Client: The target is cytochrome c6: MRMLKALLSLFMVLLISGCGEEAVEGRWYAQAQVNRGKQVFVENCAECHGRSAQGAFNWRSPLDDGAYPPPPLNGSAHAWHHSFDTLMRTIDKGGIPVGGQMPAFEDKLSEGEKEAAIAYFQSQWDDRIYKAWLDRGGR

The starting nanobody is: QLQLVESGGGLVQAGGSMRLSCAASGSSSSTTMGWHRQAPGKQRELVAAIVRETTSYDDSVKGRFTISRDNTKNTVYLQMNSLKVEDTAVYYCARATFVGGIFSAYWGQGTQVTVSS

Folding the sequences together gives this model.
Amino acid sequence: MRMLKALLSLFMVLLISGCGEEAVEGRWYAQAQVNRGKQVFVENCAECHGRSAQGAFNWRSPLDDGAYPPPPLNGSAHAWHHSFDTLMRTIDKGGIPVGGQMPAFEDKLSEGEKEAAIAYFQSQWDDRIYKAWLDRGGR
Amino acid sequence: QLQLVESGGGLVQAGGSMRLSCAASGSSSSTTMGWHRQAPGKQRELVAAIVRETTSYDDSVKGRFTISRDNTKNTVYLQMNSLKVEDTAVYYCARATFVGGIFSAYWGQGTQVTVSS
């Protein structure tokens, strides 16, 4: 009984670790990255982009200073026009030229955390949008 | 309606320090706050931002400026150390809300910071 319970506990830990490394079929990211990315996104991004990366309803309308509200990142707008490297750099540098209000995250988020955040919002892209992203050289 | 009032600006010699304050008046709270600046003849630029617990800074001010807040006073601060002549600008505080799916930004009237050599 005691050895069997200890064996099952150890086995469960190993299974969880192994499952987290395989990519989702047809995607660059693993499900574990999506799960981690949801936490990163909610803690750092959702205040402006919404918890489901839906953006602001008024995202197409410039603010009084000419800047734009946070756009959708869930595939319904223009995020899929940008390569992975461009998405990473945007998270790093924030502050889009000419009055942007997005903070820079290069000093607060690790490479893995930024990748995970992208995995989270890309996980909401349907297969048609994701394929279009690949076809444009998004990876 | 949210109104923002900056204070603490003025004249300071290069190498000096200055602390800006931005108090909110009216009904509203926000976890997204920032400082922008506009030098004569230039476009307004982001200087520092705080989103929930995360702070970020423009490269030109990293290590010299610190954004912070006091939630009990509904006030955000910008501590500016090792000031340079290039820091001369009107400084604006900003806050953002995301309520009912609508993103709104609110600006203060600005406070002049002049750094003399």

Consultant: Every structure and binding outcome discussed here is a computed prediction, not a measurement.

Client: With each chain numbered sequentially, what is the impact of alanine in place of the binder's Thr54, threonine in place of Gly101 and glycine in place of Ala105?

Consultant: Predicted binding strength decreases. In the parent sequence, Thr54 rests against target Lys108, and Gly101 shares a backbone hydrogen bond with target Phe57. The mutant cannot be placed reliably, so the cause is unclear.

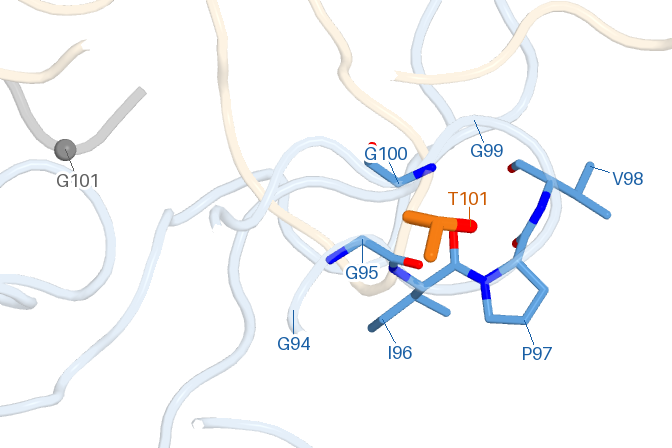
Threonine (orange) in place of Gly101 (gray), overlaid on the parent pose, with target residues Gly94 to Gly100 (blue). Only one of the repeated predictions is pictured each time, with dashes for its possible hydrogen bonds; the text counts only contacts that most of the models share.

Client: Is binding lost with asparagine in place of Ser30, serine in place of Thr31 and glycine in place of Ser56?

Consultant: Yes, predicted binding declines. Thr31 and Ser56 originally hydrogen-bond to target Glu47 and Ala104, respectively. Those bonds may suffer, but no dependable pose confirms it.

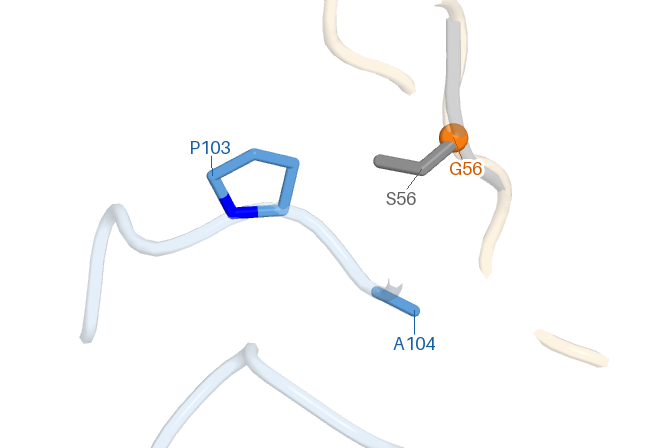
Glycine in place of Ser56, overlaid on the parent pose, with target Pro103 and Ala104.

Client: In which direction do methionine in place of Ser56, leucine in place of Ala96 and tyrosine in place of Phe103 push binding?

Consultant: Downward, as modelled. The parent's Phe103 nestles among target Cys48, Leu63, Pro69 and Pro70. All three swaps add bulk, so crowding is possible, though the mutant's placement is uncertain.

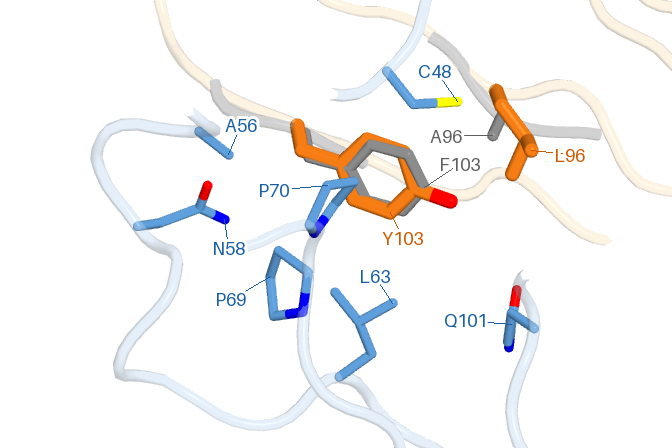
Tyrosine in place of Phe103 and leucine in place of Ala96, with target Leu63, Pro69 and Gln101.

Client: Would leucine in place of Val51, asparagine in place of Thr54 and glycine in place of Ser56 disrupt binding?

Consultant: No, predicted binding looks undisturbed, and the parent sequence stays. The original CDR2 residues meet target Pro103, Lys108 and Ala104; their replacements' contacts are unresolved.

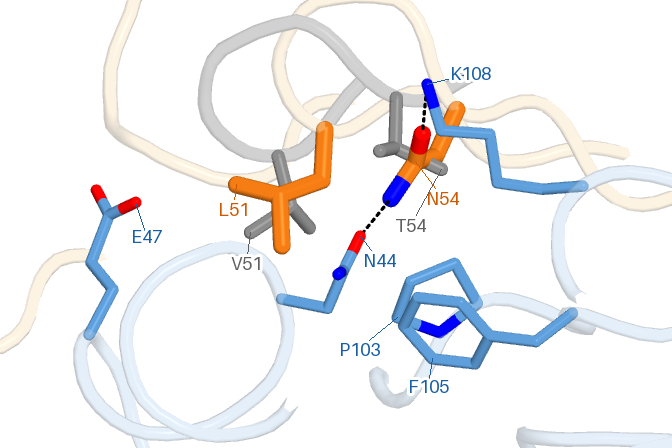
Asparagine in place of Thr54 and leucine in place of Val51, with target Pro103 and Lys108.

Client: Classify the effect of glutamate in place of Ala49, methionine in place of Phe98 and tyrosine in place of Gly101.

Consultant: Detrimental to predicted affinity. Phe98's ring lies against target Glu47, Cys48, Gly50, Gly55 and Ala56. Flexible methionine may cover that surface less well, but the swaps come together and yield no trustworthy pose.

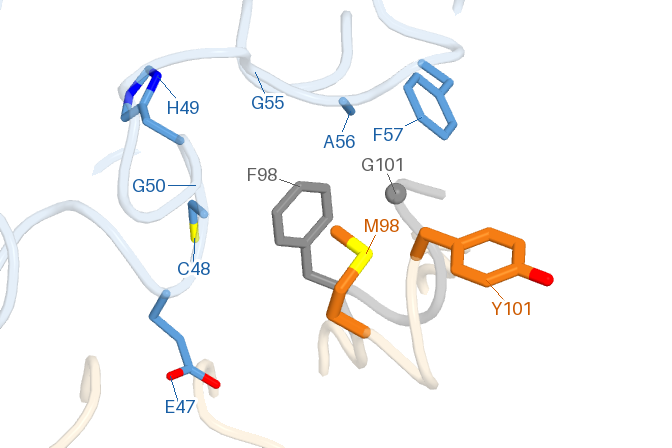
Methionine in place of Phe98 and tyrosine in place of Gly101, overlaid on the parent pose, with target Cys48 and Phe57.

Client: Is the binder better or worse with lysine in place of Arg52, arginine in place of Thr54 and isoleucine in place of Phe103?

Consultant: Worse, by prediction. The swaps replace both the arginine that salt-bridges target Glu47 and the ring against target Pro69 and Pro70. Where the new side chains settle is uncertain.

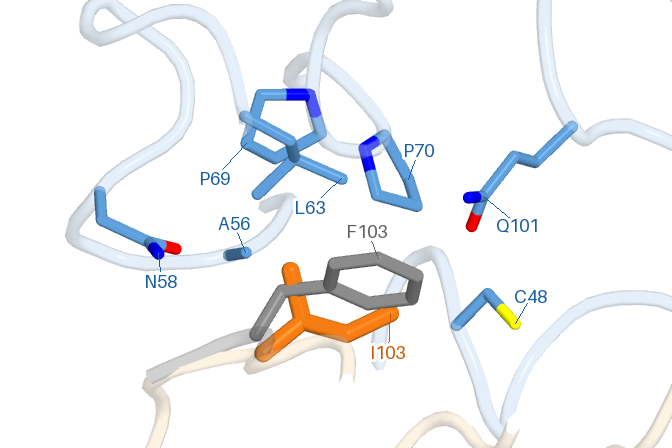
Isoleucine in place of Phe103, with target Leu63, Pro69 and Pro70.

Client: Identify the impact of lysine in place of Ala105.

Consultant: Predicted binding strength increases greatly, and this becomes the parent sequence. The CDR3 alanine only grazes target Leu63 and Gln101. Lysine lies against both, hydrogen-bonds to that glutamine and forms a salt bridge with target Asp65. Its long, positively tipped chain seems to suit a nonpolar patch beside an acid. Framework Leu46 also gains contact with target Gln101.

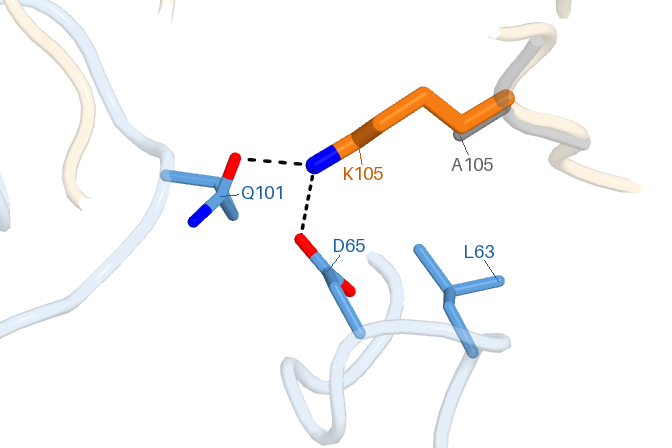
Lysine in place of Ala105, with target Leu63, Asp65 and Gln101.

Client: Is binding lost with glycine in place of Ser56, tyrosine in place of Phe98 and leucine in place of Lys105?

Consultant: Yes, predicted binding declines sharply. Leucine cannot reproduce lysine's bonds to target Asp65 and Gln101. That is a plausible cause, although the other swaps may contribute and no reliable pose emerges.

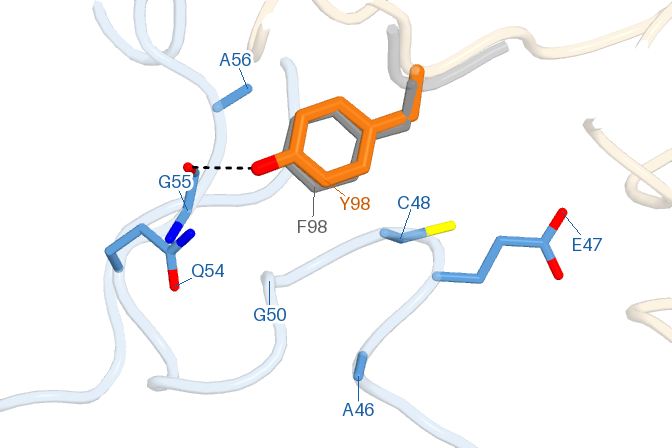
Tyrosine in place of Phe98, with target Glu47, Cys48 and Ala56.

Client: Which way does binding move with glycine in place of Ser56 and leucine in place of both Ile102 and Phe103?

Consultant: Downward, in the prediction. Binder position 102 loses target Phe57, and 103 loses target Pro70. The thinner CDR3 packing may outweigh a new backbone bond between binder Thr55 and target Ala104.

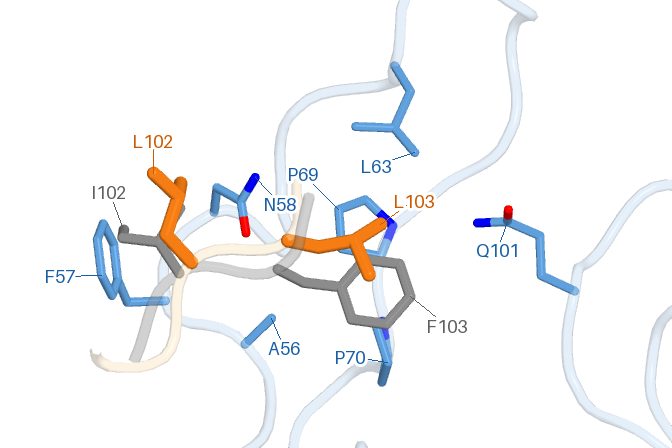
Leucines in place of Ile102 and Phe103, with target Phe57, Asn58 and Pro70.

Client: Would methionine in place of Tyr57, phenylalanine in place of Ile102 and asparagine in place of Lys105 disrupt binding?

Consultant: Yes, modelled binding is disrupted. Asparagine keeps the hydrogen bond to target Gln101 but, being uncharged, loses the salt bridge to target Asp65. Binder Trp107 also leaves that aspartate, and the new Phe102 misses target Phe57.

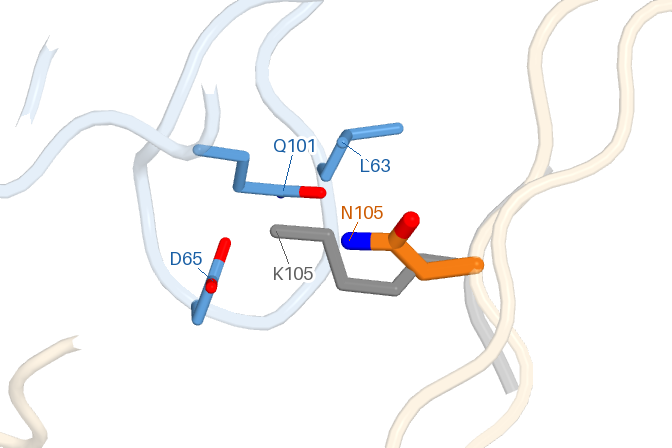
Asparagine in place of Lys105, with target Leu63, Asp65 and Gln101.

Client: Is alanine in place of Thr54, alone, enhancing, neutral or detrimental?

Consultant: Neutral for predicted affinity, so it is not kept. Alanine still touches target Phe105 but gives up threonine's hydrogen bond to target Lys108, suggesting that bond matters little.

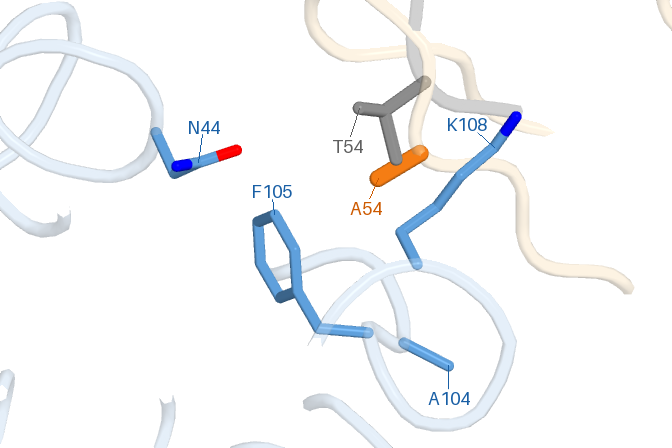
Alanine in place of Thr54, with target Phe105 and Lys108.

Client: Do tryptophan in place of Thr54 and leucine in place of Asp58 make a better or worse binder?

Consultant: Neither; predicted binding stays comparable, and the parent sequence stands. Tryptophan trades the hydrogen bond to target Lys108 for contact with target Pro103. Leucine meets target Ile96, as aspartate does.

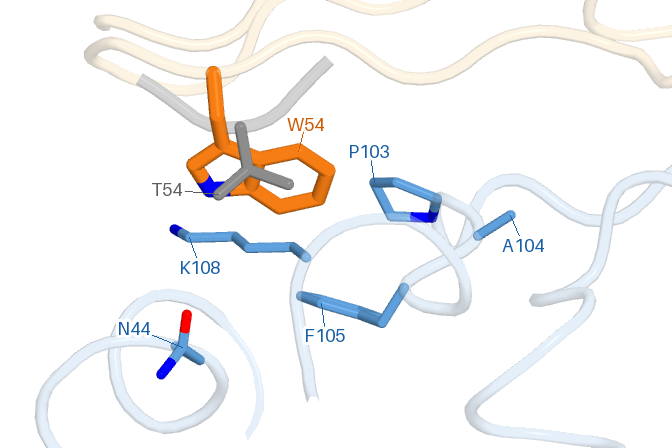
Tryptophan in place of Thr54, with target Pro103, Phe105 and Lys108.

Client: What is the impact of leucine in place of Thr32 and tyrosine in place of Val51?

Consultant: Computed binding strength increases, and both swaps carry forward. CDR1 loses Thr32's hydrogen bond to target Glu47, but Tyr51 in CDR2 supplies one. Its ring also presses on target Glu47 and Pro103, which valine merely brushes. That reach may help, though neither swap is tested alone.

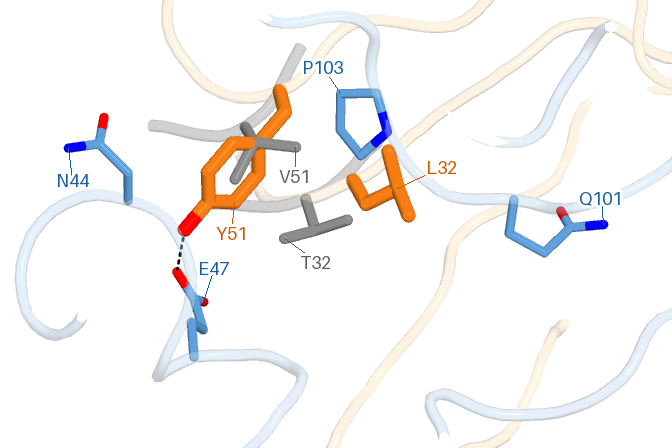
Tyrosine in place of Val51 and leucine in place of Thr32, with target Glu47 and Pro103.

Client: Is binding lost with valine in place of Leu32, alanine in place of Thr54 and tyrosine in place of Phe98?

Consultant: Yes, expected binding declines. Tyr98 adds a hydrogen bond to target Gly55's backbone, and Val32 and Ala54 gain packing, while binder Asp58 and Ile102 lose target Ile96 and Asn58, respectively. These mixed changes do not explain the decline.

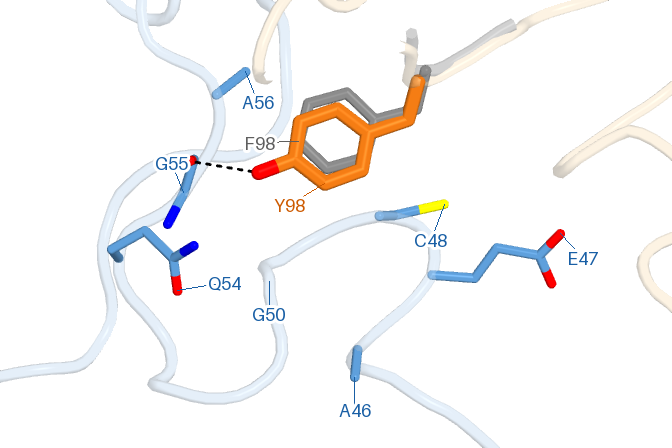
Tyrosine in place of Phe98, with target Cys48, Gly50 and Gly55.

Client: In which direction do methionine in place of Leu32 and leucine in place of Phe103 push binding?

Consultant: Downward, as computed. Met32 settles against target Pro103, but binder position 103 loses target Leu63, and binder Leu46 loses target Gln101. Leucine may fill the ring's space incompletely.

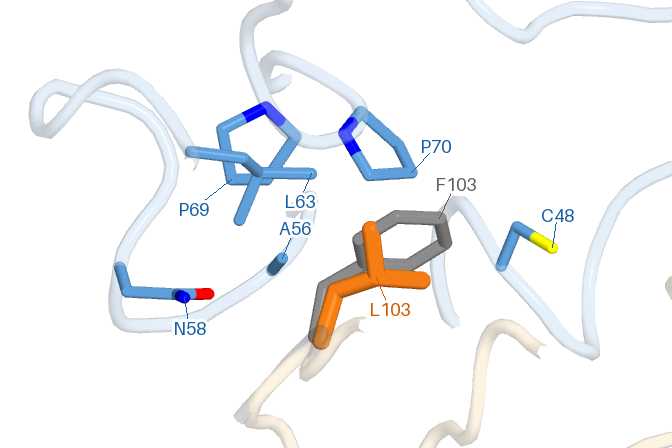
Leucine in place of Phe103, with target Leu63, Pro69 and Pro70.

Client: Would lysine in place of Ser30, alanine in place of Thr54 and glycine in place of Ser56 disrupt binding?

Consultant: No, they enhance predicted binding and join the parent sequence. Ala54 sits against target Pro103 and Phe105, while Lys30 only skims target Glu47. Ser56's hydrogen bond to target Ala104 gives way to one from binder Thr55's backbone, so smaller side chains may let CDR2 lie closer. Meanwhile, binder Tyr51 and Arg52 lose their polar bonds to target Glu47.

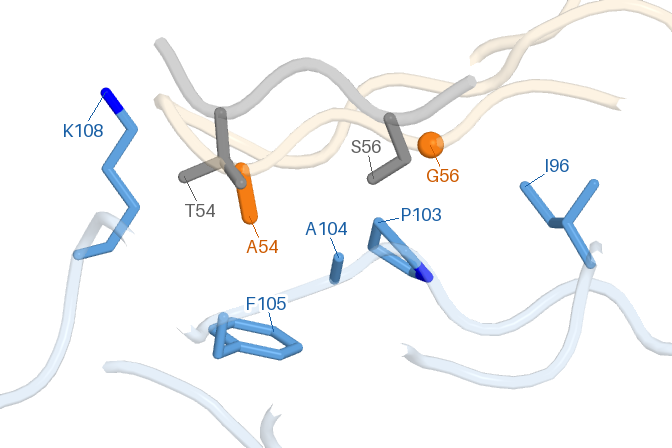
Alanine in place of Thr54 and glycine in place of Ser56, with target Pro103, Ala104 and Phe105.

Client: Classify the effect of glutamate in place of Met33, isoleucine in place of Gly101 and lysine in place of Ser104.

Consultant: Enhancing for predicted affinity, and all three are kept. Ile101 retains glycine's backbone bond to target Phe57 and adds nonpolar packing there. Binder Tyr51 regains its hydrogen bond to target Glu47. Positions 33 and 104 have no consistent target contact before or after, though they may act indirectly.

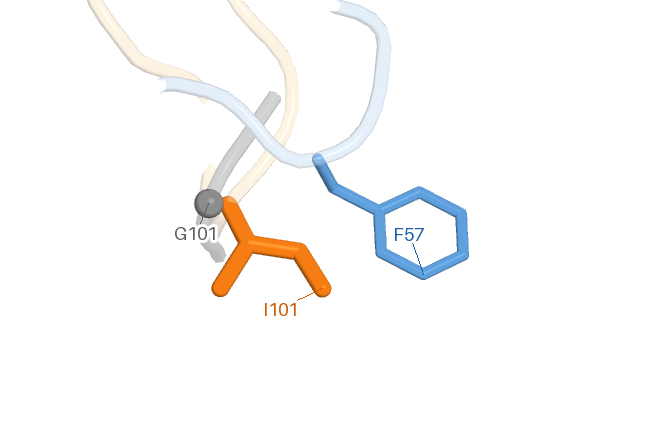
Isoleucine in place of Gly101, with target Phe57.

Client: Is the binder better or worse with lysine in place of Arg52, glycine in place of Ile101 and tyrosine in place of Phe103?

Consultant: Neither; modelled binding stays comparable, so the parent sequence remains. Arg52's salt bridge to target Glu47, present again in this parent, gives way to lysine's hydrogen bond with target Glu43's backbone. Glycine sheds the packing on target Phe57, while tyrosine preserves phenylalanine's contacts.

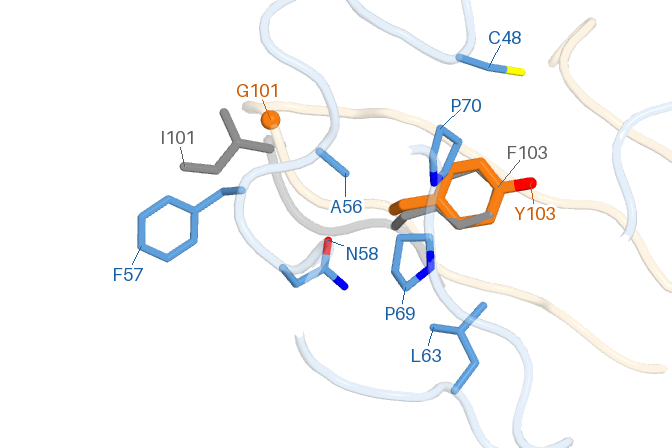
Tyrosine in place of Phe103 and glycine in place of Ile101, with target Phe57, Leu63 and Pro70.

Client: Which design is best overall?

Consultant: The current parent sequence, predicted to bind far better than the start and with a confidently modelled interface: QLQLVESGGGLVQAGGSMRLSCAASGSSSKTLEGWHRQAPGKQRELVAAIYREATGYDDSVKGRFTISRDNTKNTVYLQMNSLKVEDTAVYYCARATFVGIIFKKYWGQGTQVTVSS

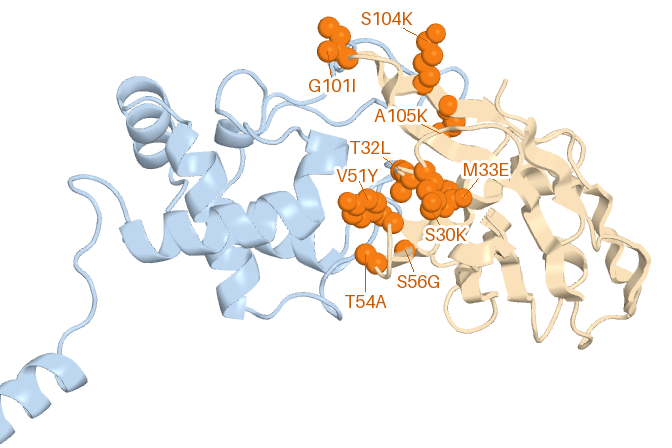
The final complex, with the target pale blue, the binder pale orange and side chains changed from the start as orange spheres.

Client: What does this target want from a binder?

Consultant: The predictions most clearly favor lysine at binder position 105, reaching target Leu63, Asp65 and Gln101. The other preferences rest on combined swaps. In CDR3, they favor an aromatic ring at 103 against target Leu63, Pro69 and Pro70, phenylalanine at 98 against target Cys48 and Ala56, and isoleucine at 102, perhaps also 101, beside target Phe57. In CDR2, they favor tyrosine at 51 for target Glu47, with leucine nearby at CDR1 position 32, and small residues at 54 and 56 around a backbone bond to target Ala104, although 54 also tolerates bulk.

They disfavor uncharged replacements for binder Lys105, leucine or isoleucine at 103, methionine or tyrosine at 98, and leucine or phenylalanine at 102.